Biochemist: The target is a DUF6924 domain-containing protein from Streptomyces carminius, possibly just one domain of it: MVVRTDFSSEKRWNLLQQVLEPDERHSFTSYVEFVDDPAYRDVAPERFLELVSADGPGAGFLFVADRIALLDDEFPLVVLGLSRYKERGTTFRTCAFEVDAVSGNLSVCHMGFDEFAEAVDPDGVFRGF

The starting minibinder is: SRKEAAEAGALLLIETYVGKAIRKGETFDEEVFERLLKAVKERVKELGIEVDEEYIRKSLPEVWEFVKERKERHAAQ

Co-folded model of the target and the binder:
């Protein structure tokens, strides 16, 4: 899921959704759901640890579209670990271009959250391997 | 099947290696192909993904074109 927490620009939010549209020509393309609920305005990413049950089912991670993510040309989304294990509550950022790879590899469990977090650029943004 | 899962994992790995090269402005020539193939093969082995090298060789140019087309589409918006 990609959860919106900045509501300052509908134009930037709509553009992010276009950037993240799946390409159905490839079976490995990831699909993300968008959450556009004003109740999450300015909610810090760690608050979602409390809002998502530790016992509930889930993808084990969450994308957050905050102000930084929506105003930057690369859309550097927050990736939050939701698992009840070591990655819970940890974060890194990923540019929107790589969301398909991050979401897909985490979902099929071929790569751990820490492998992406350790591969970020010096500015904390994952831009590929 | 286990084969299909390994192939899907390899495609997702190829995507992130190809994506970085494309974002750096590299052109898909023999040197880039061999460099990326070597990197993907090494990573697949590290992760224990059991996929044939021939599958990686065949898939690499296909994923390159897919990711390049995605980048061009995004730039036009």

Where is the site?

Structural biologist: It takes in target helix residues such as V19, F97, D100, N105 and V108, and loop residues including E24 to F28, H110, M111, D121 and R127 to F129. Every structure and reported effect on binding here is computed, not measured.

Biochemist: What does E69A do, in the binder's helix 3?

Structural biologist: It scores below the starting design, which remains the running best. Neither has a reliable predicted pose, so contacts cannot explain the drop.

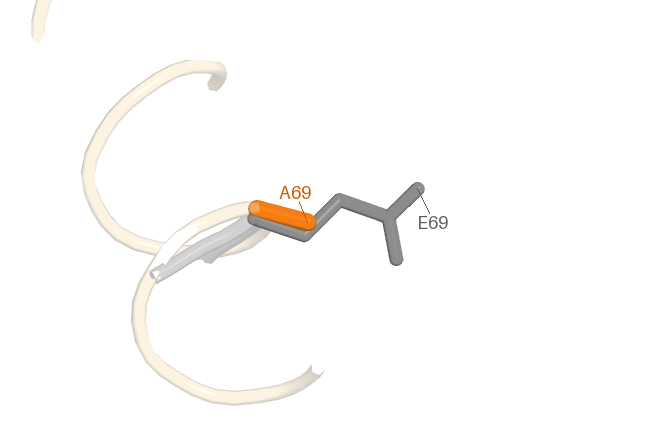
E69A, with the old binder laid onto the new pose and no target residue near enough to draw; close-ups show old side chains gray, new ones orange and target residues blue. Here and below, any dashes link polar atoms that lie close in one sampled model; the discussion ignores those that don't recur across predictions.

Biochemist: And K20Y, in helix 1?

Structural biologist: That also scores below the start. An aromatic ring replaces a positive charge, but the binder's placement remains uncertain.

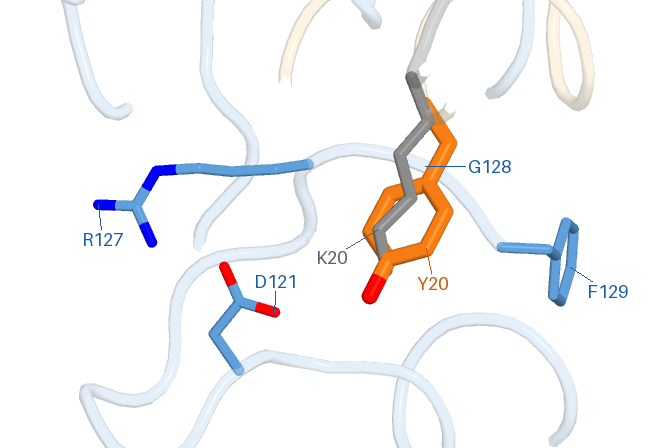
K20Y with target residues D121, R127, G128 and F129.

Biochemist: What about H74I, in helix 3?

Structural biologist: It scores about level, so the start stays. The more hydrophobic side chain leaves the pose unresolved.

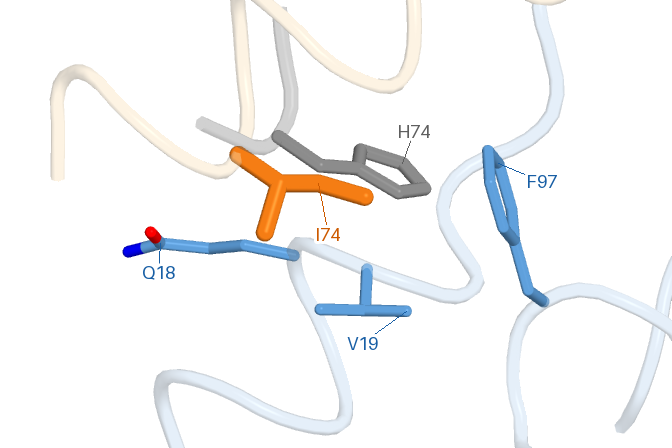
H74I with target residues Q18, V19 and F97.

Biochemist: How does G9S/L12P/R23K fare, all in helix 1?

Structural biologist: It scores below the start, again without a trustworthy pose. Proline tends to disrupt helices, but no swap can be singled out.

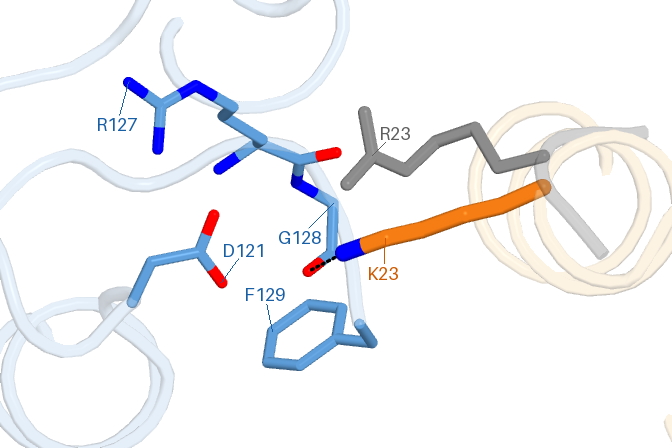
R23K, with the old binder laid onto the new pose, and target residues D121, R127, G128 and F129.

Biochemist: What does E69D do?

Structural biologist: It scores above the start and becomes the running best. A confident pose appears, with D69 packing against the target's R25, forming a salt bridge to it and hydrogen bonding to H26. The shorter acid may suit that loop, despite the target's like-charged D23 nearby.

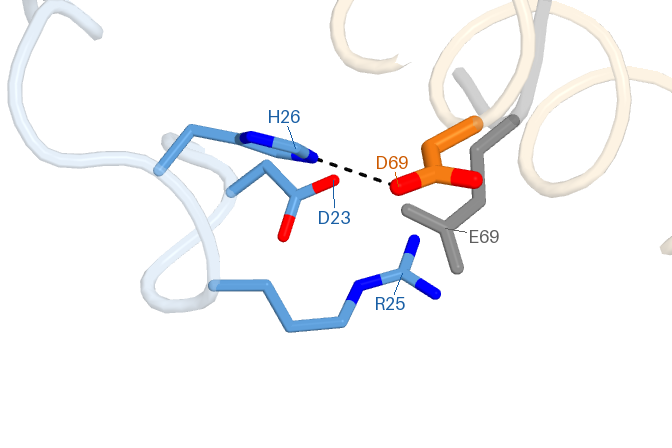
E69D with target residues D23, R25 and H26.

Biochemist: And T16S, in helix 1?

Structural biologist: It scores below the running best. T16 rests against the target's F126 and F129, whereas serine leaves the pose uncertain. Threonine's methyl group probably matters beside those rings.

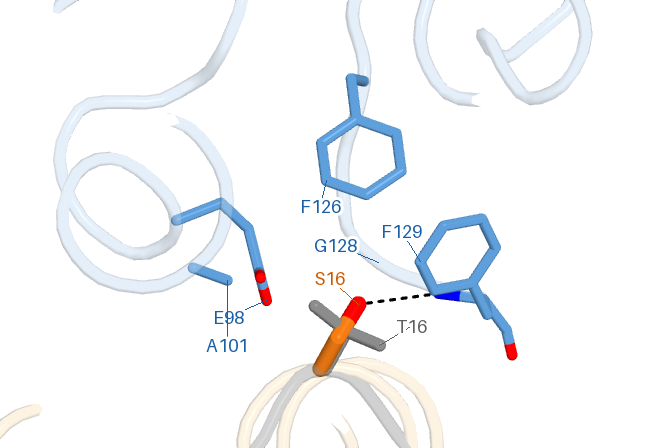
T16S with target residues E98, A101, F126, G128 and F129.

Biochemist: What about G19E, in the same helix?

Structural biologist: It scores far below, with no dependable pose. G19 only grazes the target's F97 and E98, so glutamate may crowd that spot and bring two negative charges together.

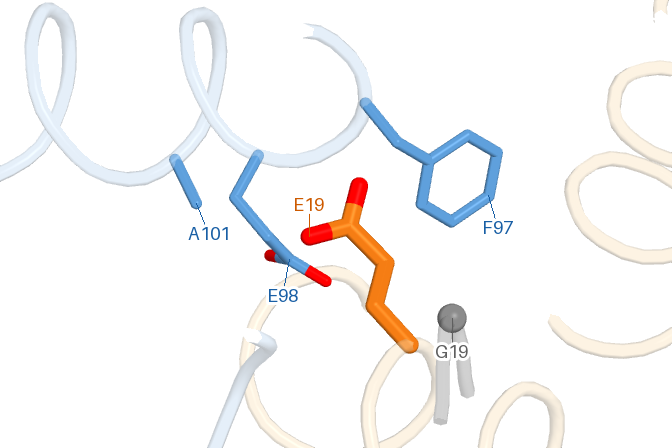
G19E with target residues F97, E98 and A101.

Biochemist: How does K20R/K71Y/H74F fare?

Structural biologist: It scores above the running best, and all three swaps carry forward. K20 lay against the target's F129; R20 instead forms a salt bridge with D121, packs against R127 and hydrogen bonds to the G128 backbone. In helix 3, Y71 keeps lysine's contact with the target's F97. F74 gives up histidine's hydrogen bond to the V19 backbone, still packs against V19 and F97, and adds the target's E74. The binder's L13 loses contact with F129. Arginine's several donors and the aromatic packing could both help, but the credit cannot be divided.

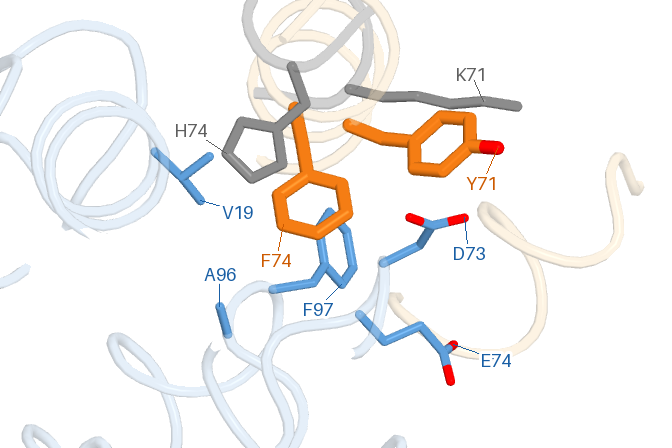
H74F and K71Y with target residues V19, D73, E74, A96 and F97.

Biochemist: What does G9A do, in helix 1?

Structural biologist: It scores above, giving a new running best. Glycine merely brushes the target's N105 and H110, while alanine packs against H110. The methyl may fill a small gap and steady the helix, although the binder's E15 loses contact with the target's F28, and I49 with H110.

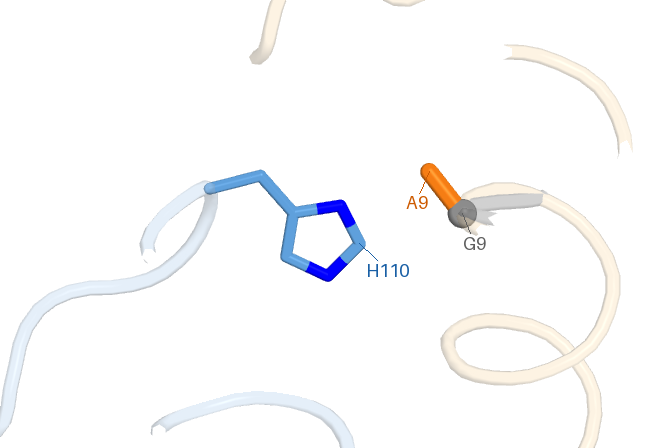
G9A with target residue H110.

Biochemist: And T16Y/L47M/Q77H?

Structural biologist: That scores far below, and the pose becomes unreliable. Beforehand, T16 packs against the target's A101 and F129 and shares a backbone hydrogen bond with F129. L47, in helix 2, meets the target's M111, and Q77, at the binder's tail, meets V19. Tyrosine may be too bulky, though the swaps are not separated.

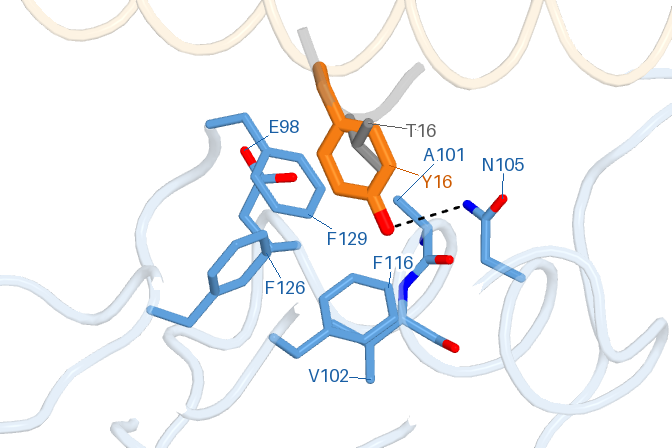
T16Y with target residues E98, A101, V102, N105, F116, F126 and F129.

Biochemist: What about A6Q/D69A?

Structural biologist: The pair scores above the running best and is kept. Position 6, in helix 1, has no lasting target contact either way. D69 by now only skims the target's R25 and H26, and A69 skims just H26. Meanwhile the binder's E15 regains F28, and R70 packs against H26 and hydrogen bonds to its backbone, so the gain may be indirect. Alanine at 69 scored below glutamate in the starting design, so its effect may depend on context, or Q6 may be responsible.

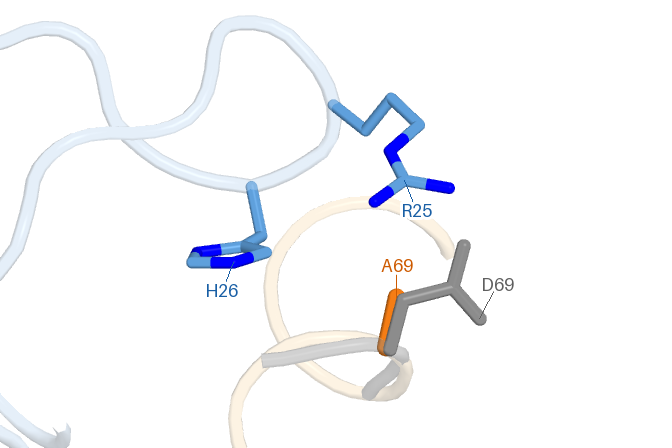
D69A with target residues R25 and H26.

Biochemist: How does T16I fare?

Structural biologist: It scores far below. Isoleucine keeps threonine's packing against the target's F116 and F129 and the backbone bond to F129, and adds A101 and F126. The binder's R73 gains a salt bridge to the target's D23, but its L12, E15 and F66 lose contact with F28, D100 and R25, respectively. The larger, wholly nonpolar side chain may shift the binder. Taken with serine's result, this suggests a close fit to threonine.

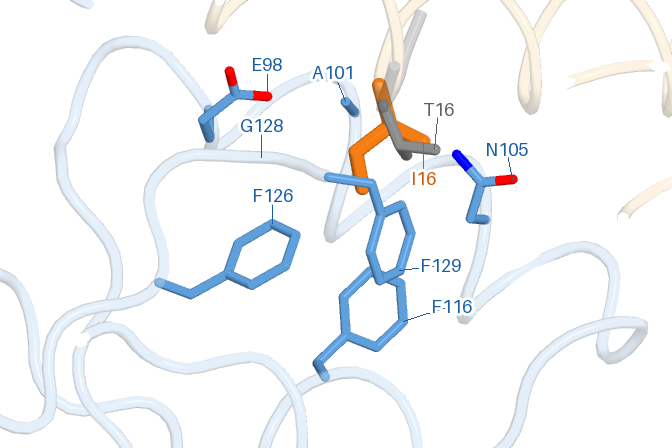
T16I with target residues E98, A101, N105, F116, F126, G128 and F129.

Biochemist: What does L12V do, in helix 1?

Structural biologist: It scores far below, leaving no reliable pose. L12 nestles against the target's F28, G104 and V108, with a backbone hydrogen bond to N105. Valine is shorter and less suited to helices, so it probably fills that hydrophobic patch poorly.

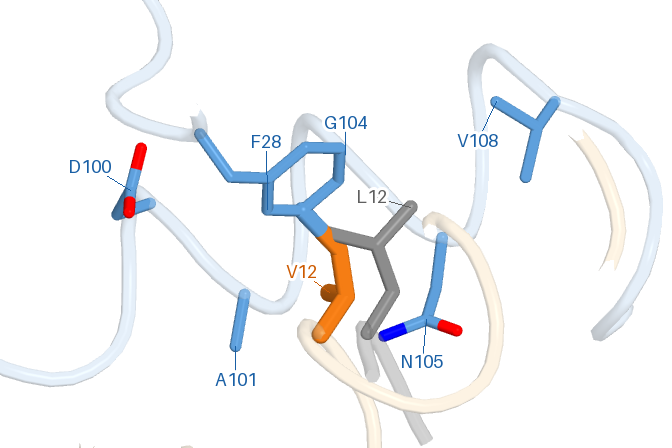
L12V with target residues F28, D100, A101, G104, N105 and V108.

Biochemist: And A9L?

Structural biologist: It scores below the running best. Alanine here touches the target's H110 only lightly, while leucine packs against H110 and V108. The binder's L13 gains the target's M111, but L47 loses it, R70 loses its packing against H26, and R73 its hydrogen bond to H26. The added bulk seems to buy local contact at a cost elsewhere.

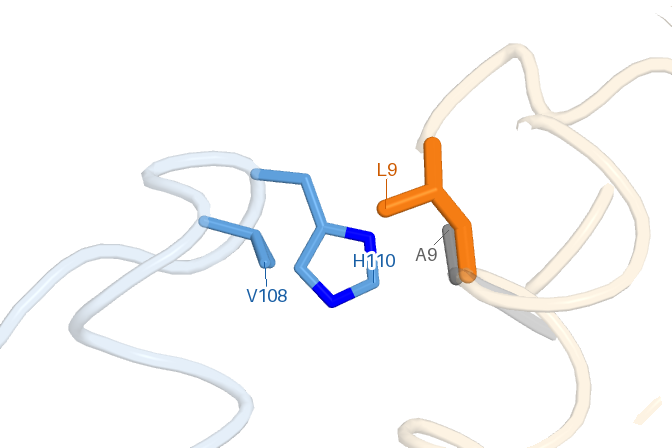
A9L with target residues V108 and H110.

Biochemist: What about R20Y/F74E?

Structural biologist: That scores far below, and the placement turns uncertain. Tyrosine cannot make R20's salt bridge to the target's D121, and glutamate puts a charge where F74 lay against the target's V19, A96 and F97. Either could account for the fall.

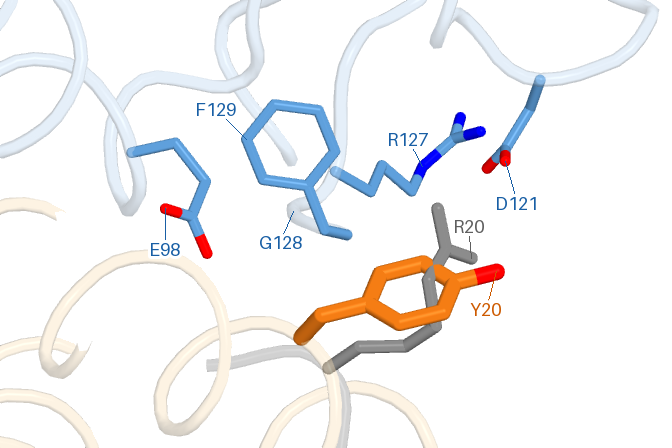
R20Y, with the variant laid onto the earlier design's pose, and target residues E98, D121, R127, G128 and F129.

Biochemist: How does F66H fare, in helix 3?

Structural biologist: It scores far below the running best. F66 lies along the target's loop from R25 to F28, whereas histidine retains only R25. The binder's R70 also loses its backbone bond to H26 and its packing against H26 and D100. The larger, less polar ring appears to seat this helix against the loop.

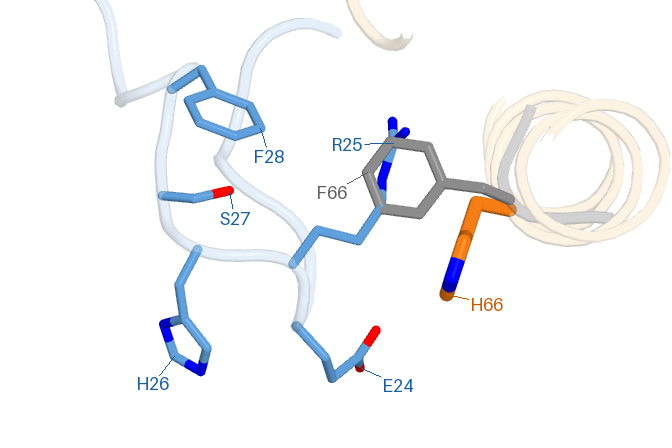
F66H with target residues E24, R25, H26, S27 and F28.

Biochemist: What does R73T do, further along that helix?

Structural biologist: It scores above and becomes the running best. R73 hydrogen bonds to the target's H26 and the backbones of Q18 and V19, and packs against H26. Threonine keeps only the packing, so the contacts do not explain the gain.

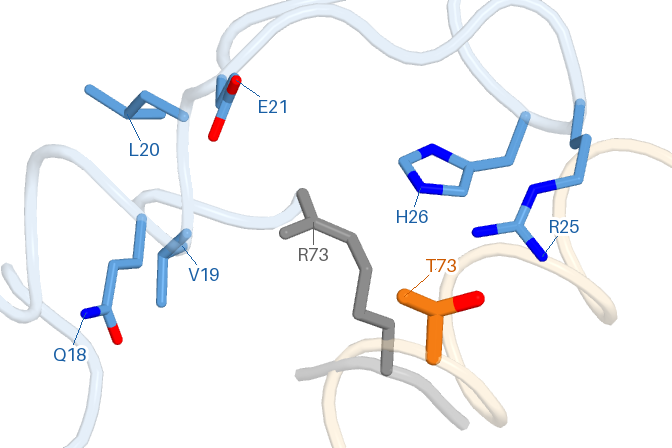
R73T with target residues Q18, V19, L20, E21, R25 and H26.

Biochemist: Which design is best overall?

Structural biologist: That one, carrying A6Q/G9A/K20R/E69A/K71Y/R73T/H74F. It scores far above the start and has a confident predicted interface: SRKEAQEAAALLLIETYVGRAIRKGETFDEEVFERLLKAVKERVKELGIEVDEEYIRKSLPEVWEFVKARYETFAAQ

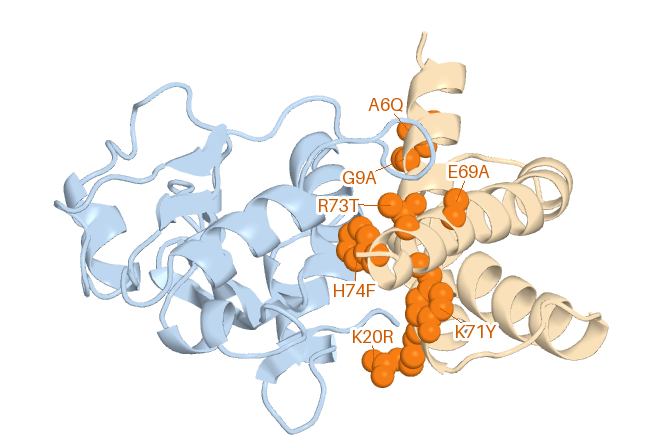
The final complex, with the target pale blue, the binder pale orange and side chains that differ from the start as orange spheres.

Biochemist: So what does this target want from a binder?

Structural biologist: In helix 1, the predictions favor leucine at 12 against the target's F28, G104 and V108, threonine at 16 against F129, and small residues at 9 and 19, namely alanine and glycine. In helix 3, they favor phenylalanine at 66 along the R25 to F28 loop, and a short threonine at 73 beside H26.

Arginine at 20 reaching the target's D121, and aromatics at 71 and 74 around F97, are favored as a group. The binder's R70 and R43 form modelled salt bridges to the target's D100 and E115, and L47 packs against M111, though none is tested alone.

The predictions argue against shortening L12, replacing T16, adding bulk at 9, placing an acid at 19, or making 66 more polar. Extra contacts at one position are no guarantee of better predicted binding, especially when others are lost elsewhere.